Scientist: The target is lysozyme from Massilia sp. REN29: MLAHKGVCTKEELGRIVSVKMVDQEFERKIAKTEAIIHRNITVALHQAQFDELCSLAYNAGANGSSQTFRLVNRGDFNGAANNMSLMIKVRVVEKGKKKLVIAPGLIKRRAEESAPFRTEKSTTAVSE

The starting minibinder is: DSNEEFLREYRRLARKNPEAYINSLLWAYDENGNDEIDLSEAPKSLRRLFKKWLKKNGEKVITRKNLYKIRKDYPVEHLVEAEYEGYEDDDQ

The two are predicted to dock like this:
Amino acid sequence: MLAHKGVCTKEELGRIVSVKMVDQEFERKIAKTEAIIHRNITVALHQAQFDELCSLAYNAGANGSSQTFRLVNRGDFNGAANNMSLMIKVRVVEKGKKKLVIAPGLIKRRAEESAPFRTEKSTTAVSE
Amino acid sequence: DSNEEFLREYRRLARKNPEAYINSLLWAYDENGNDEIDLSEAPKSLRRLFKKWLKKNGEKVITRKNLYKIRKDYPVEHLVEAEYEGYEDDDQ
């Protein structure tokens, strides 16, 4: 057993600690977000729906997600998807002036977050 | 132009989904979460439109309920234009 040779350099220990702290903070924020979903959602969700609702709440916060939660709890999954899809505007300051822009990154993110709620539309609307 | 394409899609979704559009306005401009528009957070052109509507209708506050009435009184395209143009050329 090489107990005497297991000493890491100061540089290596600093890097290891930094990576571990980032992982712990991310896990803590995810756990908080999962708790938000559990507290606010009263209907059954598929795993994909749960995962993407967590993604929304992580980005938009509990307050920012509250109307989406209400639509989900009402069983209006298509309405929830449409609500998420319109959460794409940001204010930016360019050369000292406020400017309203649509954020392309949010468009893609909202499309991914809303997709599991849209797939239920065809199944529930059609009896074949 | 990708900005024009995205804005066109936003208008389309807003037209077809009144509740989602009203939620998007409150998400952007309801700073304290009381289901009322904070007019100081709204773009200048949209703020002017809201103030005009309030005066005409004898109301004091843009509430969620009032936004449904405003949505009926104005085409959604005009509301979206007021939102976008108010920021674009507003240096205040």

Colleague: Every structure and outcome here is computed, and none has been confirmed by experiment.

Scientist: The binder's Glu83 forms a salt bridge with the target's Lys89. True or false: p.Glu83Val weakens predicted binding.

Colleague: True, and greatly. The variant has no reliable modelled placement on the target. Valine cannot pair with lysine's positive charge, so that pairing probably helps anchor the binder.

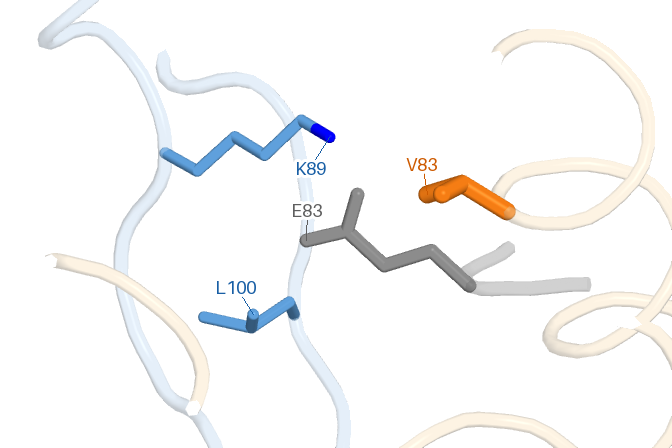
The p.Glu83Val site near target Lys89 and Leu100, with the old side chain gray, the new one orange and target residues blue. These views use one predicted model apiece and draw its polar contacts as dashes; the text counts only contacts that most of the models share.

Scientist: Binder Ala20 rests against target Asn83. Is p.Ala20Arg favourable or unfavourable?

Colleague: Unfavourable, as predicted. Arginine touches target Leu71 and Asn83 but lies near Arg74, which loses its salt bridge to binder Glu19. Repulsion between the arginines is a likely cause.

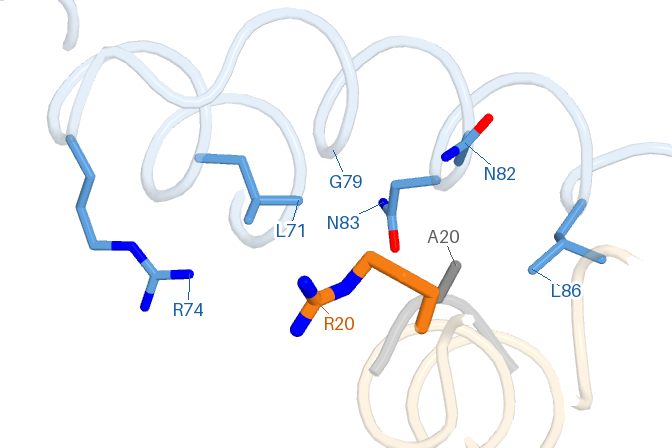
Mutation p.Ala20Arg with target Leu71, Arg74 and Asn83.

Scientist: Does p.Glu19Tyr, replacing the binder's salt-bridge partner for target Arg74, favour binding or disfavour it?

Colleague: The prediction disfavours it. Tyrosine finds no lasting contact, and although binder Arg64 now meets target Gln67, that apparently cannot replace the charge pair.

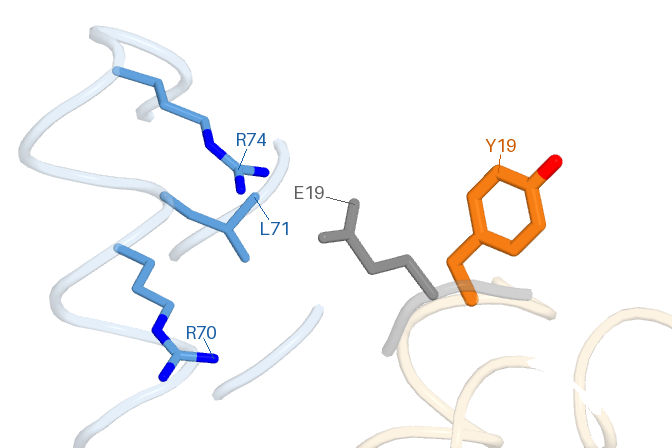
Mutation p.Glu19Tyr with target Arg70, Leu71 and Arg74.

Scientist: Binder Ala14, in the first helix, only grazes target Leu86. Is the p.Ala14Pro variant a stronger binder?

Colleague: No, it is predicted to be far weaker, with no dependable docking. Proline lacks the backbone hydrogen a helix needs, so it may distort this one.

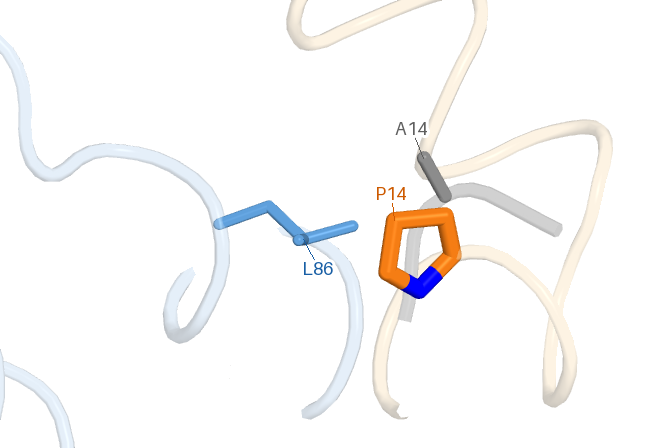
Mutation p.Ala14Pro with target Leu86.

Scientist: Binder Tyr10 lies against target Leu86, Ile88 and Lys89. Can you tell me whether p.Tyr10Leu improves or worsens binding?

Colleague: It worsens computed binding. Leucine merely brushes target Leu86, Ile88 and Ile102. It is hydrophobic too, but seems too small to cover this surface as the ring does.

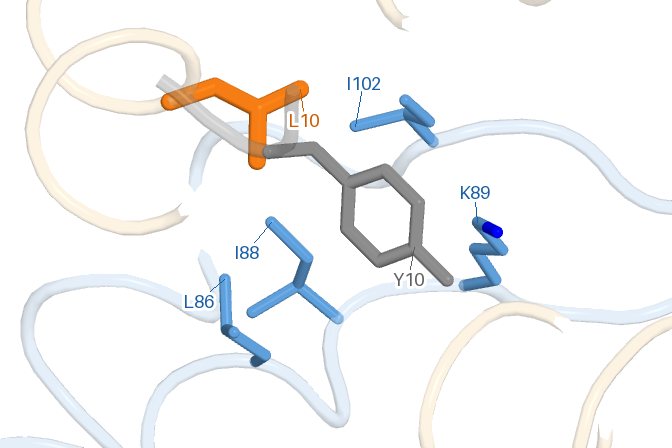
Mutation p.Tyr10Leu with target Leu86, Ile88, Lys89 and Ile102.

Scientist: Binder Phe6 sits on target Ile102 and Ile107. For p.Phe6Arg, keep or toss?

Colleague: Keep; predicted binding improves, and this becomes the parent sequence. Arginine holds both isoleucines and adds target Pro104, while binder Tyr10 gains target Ile102 and binder Tyr84 gains Leu100. Arginine's long stem can probably lie across the nonpolar patch with its charged tip in water.

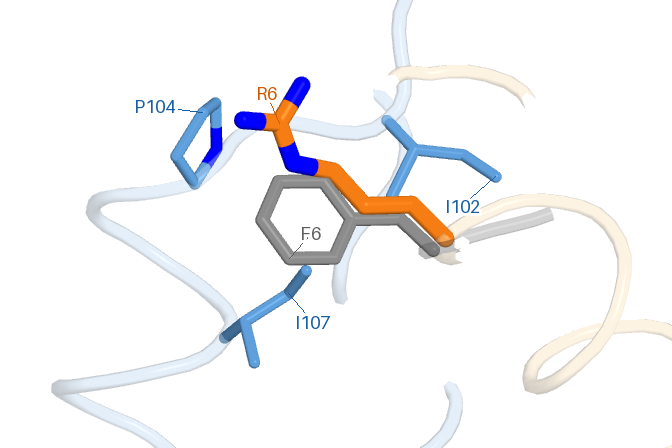
Mutation p.Phe6Arg with target Ile102, Pro104 and Ile107.

Scientist: Leu25, in the binder's second helix, hardly contacts target Lys89. True or false: p.Leu25Lys weakens binding.

Colleague: True, the predicted loss is large, and no trustworthy complex emerges. A charge here might disturb the binder's own packing or repel Lys89.

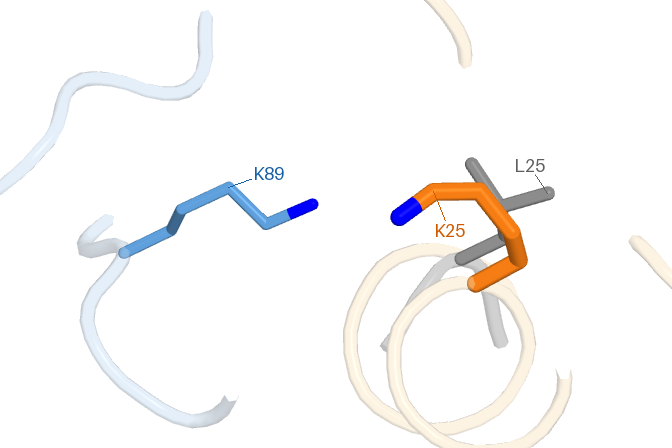
Mutation p.Leu25Lys with target Lys89.

Scientist: Back to binder Glu19 and its bridge to target Arg74. Is p.Glu19Gly favourable or unfavourable?

Colleague: Unfavourable in the prediction. Glycine makes no stable contact, and binder Tyr84 leaves target Leu100. With both a large and a tiny replacement faring worse, the missing negative charge is the likely common cause.

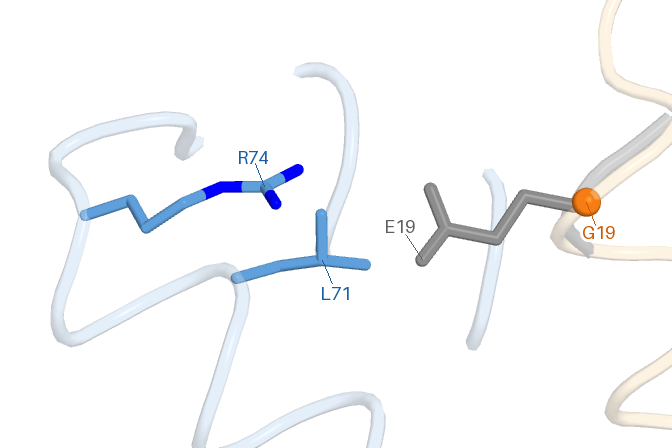
Mutation p.Glu19Gly with target Leu71 and Arg74.

Scientist: Does p.Leu25Phe, at the binder leucine that skims target Lys89, favour or disfavour binding?

Colleague: It disfavours modelled binding. The ring has no consistent target contact and the binder shifts, with its Arg6 and Tyr10 losing target Ile102 as its Asn3 and Leu7 meet Pro104. Taken with the lysine result, this suggests leucine's size and nonpolar character both help position the helix.

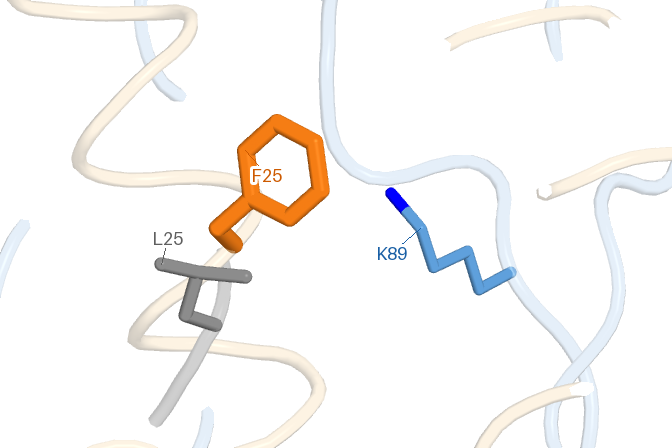
Mutation p.Leu25Phe with target Lys89.

Scientist: In the current parent sequence, Glu83 touches target Leu100 as well as bridging to Lys89. Is the p.Glu83Val variant a stronger binder here?

Colleague: No, it is predicted to be much weaker, again without a credible placement. The gain at binder position 6 apparently cannot cover for this glutamate.

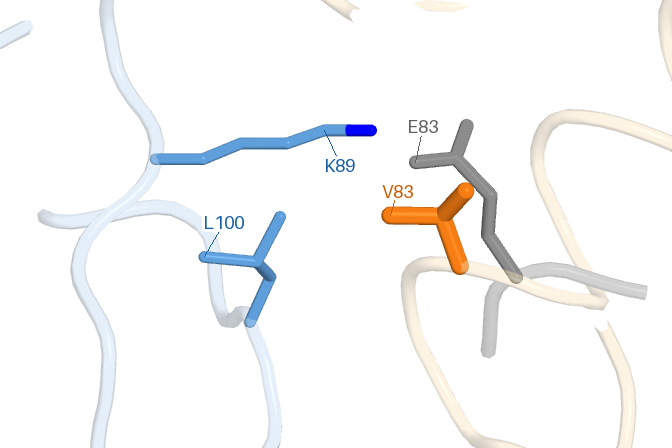
Mutation p.Glu83Val with target Lys89 and Leu100.

Scientist: Binder Arg6 spans target Ile102, Pro104 and Ile107. Does p.Arg6Ile improve or worsen binding?

Colleague: It worsens predicted binding sharply. Isoleucine keeps both target isoleucines but misses Pro104. Binder Tyr10 loses target Ile102, and binder Glu83 and Tyr84 lose Leu100, though binder Tyr29 picks it up. Reach seems to matter more here than hydrophobicity alone.

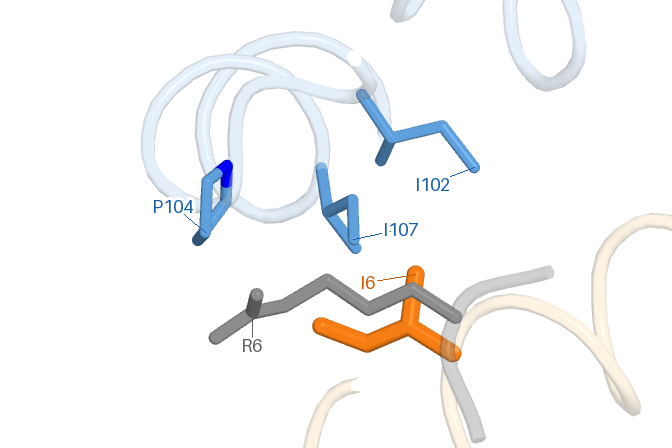
Mutation p.Arg6Ile with target Ile102, Pro104 and Ile107.

Scientist: Now p.Glu83Arg, at the binder residue contacting target Lys89 and Leu100: keep or toss?

Colleague: Toss; computed binding falls steeply. The binder moves, and the arginine only skims target Lys99 through Ile102. Like valine, it cannot make the salt bridge, and it may also repel the nearby lysines.

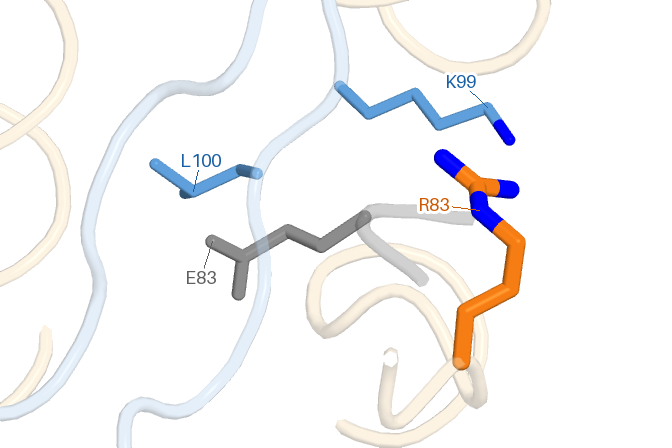
Mutation p.Glu83Arg with target Lys99 and Leu100, the old binder overlaid on the new pose.

Scientist: True or false: p.Arg6Glu, changing the binder side chain on target Ile102, Pro104 and Ile107, weakens binding.

Colleague: True, in the prediction. Glutamate touches Pro104 and hydrogen-bonds to the backbone of target Gly105, but gives up both isoleucines. Binder Glu9 and Tyr10 reach Ile107, while binder Ala28 loses its backbone hydrogen bond to target Arg91. Glutamate, too, appears too short to span the patch.

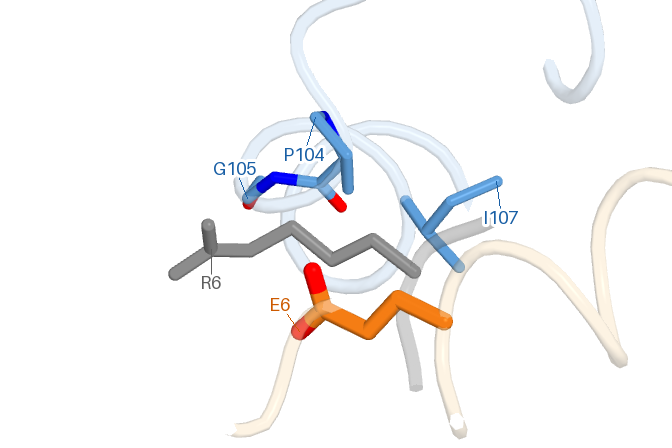
Mutation p.Arg6Glu with target Pro104, Gly105 and Ile107, the old binder overlaid on the new pose.

Scientist: Apart from that backbone bond to target Arg91, binder Ala28 has no notable contact. Is p.Ala28Met favourable or unfavourable?

Colleague: It is predicted to be favourable, and joins Arg6 in the parent sequence. Methionine keeps the bond and nestles against target Lys89 and Arg91, probably using their nonpolar stems. Binder Trp27 also gains target Lys89, binder Asp35 hydrogen-bonds to Gln67, and binder Glu41 gains a backbone hydrogen bond with Arg91.

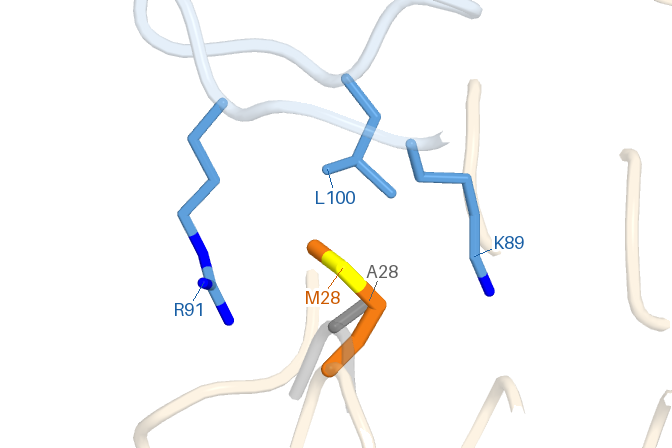
Mutation p.Ala28Met with target Lys89, Arg91 and Leu100.

Scientist: Asp89, in a binder loop, just brushes target Lys97. Does p.Asp89Thr favour or disfavour binding?

Colleague: Neither, the prediction suggests, so the parent sequence stays. Threonine has no persistent contact, and a few contacts elsewhere come and go. The aspartate probably contributes little.

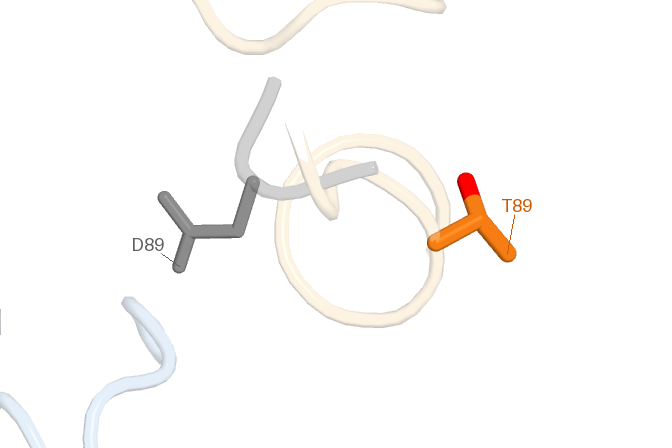
Mutation p.Asp89Thr, the old binder overlaid on the new pose, with no target residue near enough to draw.

Scientist: Binder Leu13 leans on target Leu86. Is the p.Leu13Ala variant a stronger binder?

Colleague: No, it is expected to bind about as well, and is not carried forward. Alanine scarcely reaches Leu86, but binder Tyr10, Ala20 and Ser24 also cover that residue, which may explain the tolerance.

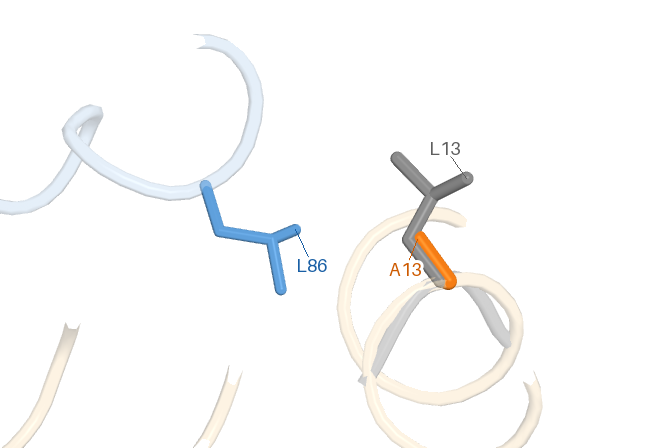
Mutation p.Leu13Ala with target Leu86.

Scientist: Binder Arg64 touches and hydrogen-bonds to target Gln67, close to the like charge of target Arg70. Does p.Arg64Gln improve or worsen binding?

Colleague: Neither; it looks neutral in the prediction, so Arg64 stays. Glutamine keeps the hydrogen bond and removes the like charge, but binder Glu41 loses its bonds to target Arg91, including a salt bridge. These effects may cancel.

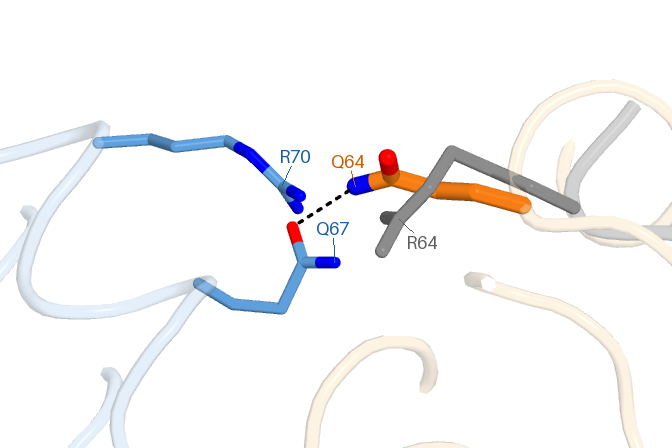
Mutation p.Arg64Gln with target Gln67 and Arg70.

Scientist: With Met28 in place, binder Glu83 still touches target Leu100 and pairs with Lys89. For p.Glu83Arg here, keep or toss?

Colleague: Toss; predicted binding is far worse, with no convincing arrangement on the target. The added packing around Lys89 apparently cannot substitute for an opposite charge.

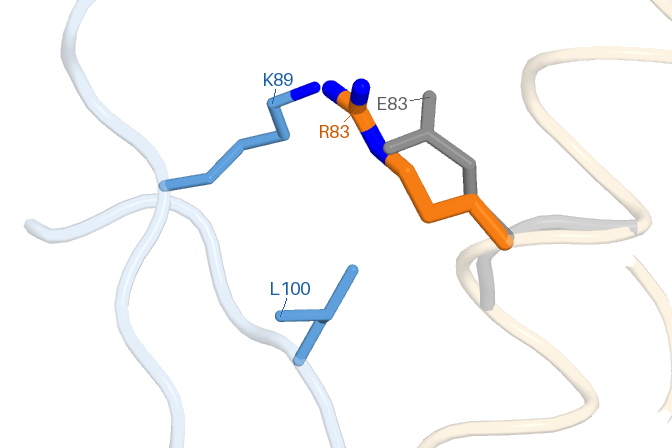
Mutation p.Glu83Arg with target Lys89 and Leu100, the variant overlaid on the earlier design's pose.

Scientist: Which design comes out best overall?

Colleague: The one carrying p.Phe6Arg and p.Ala28Met. It has a confidently modelled interface and is predicted to bind far better than the starting design: DSNEERLREYRRLARKNPEAYINSLLWMYDENGNDEIDLSEAPKSLRRLFKKWLKKNGEKVITRKNLYKIRKDYPVEHLVEAEYEGYEDDDQ

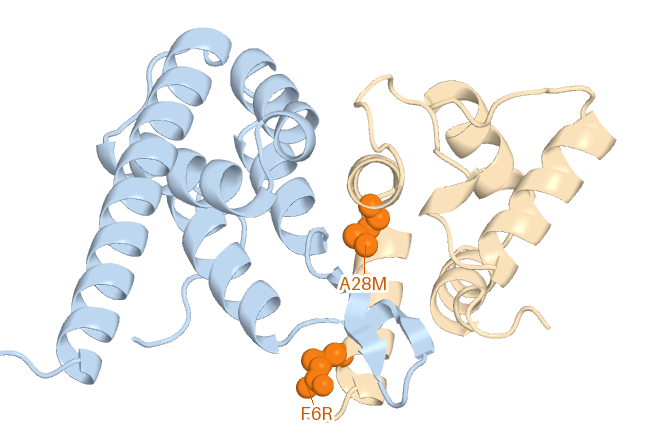
The final complex, with the target pale blue, the binder pale orange and the changed side chains, Arg6 and Met28, as orange spheres.

Scientist: So what does this target want from a binder?

Colleague: The predictions favour acidic partners for its positive charges: binder Glu83 for target Lys89 above all, and binder Glu19 for Arg74. They also favour side chains that cover its nonpolar surfaces: a long arginine at binder position 6 across target Ile102, Pro104 and Ile107, tyrosine at 10 over Leu86 and Ile88, and methionine at 28 along Lys89 and Arg91. Binder Asn23, Trp27, Tyr84 and Tyr87 also sit in the modelled interface, but their contributions are untested.

Binder positions 13, 64 and 89 tolerate the replacements tried. The predictions argue against removing Glu19 or Glu83, putting positive charge at 20 or 83, and shortening the side chains at 6 or 10. They also disfavour proline at helical position 14 and charge or extra bulk at 25, even though both positions hardly meet the target.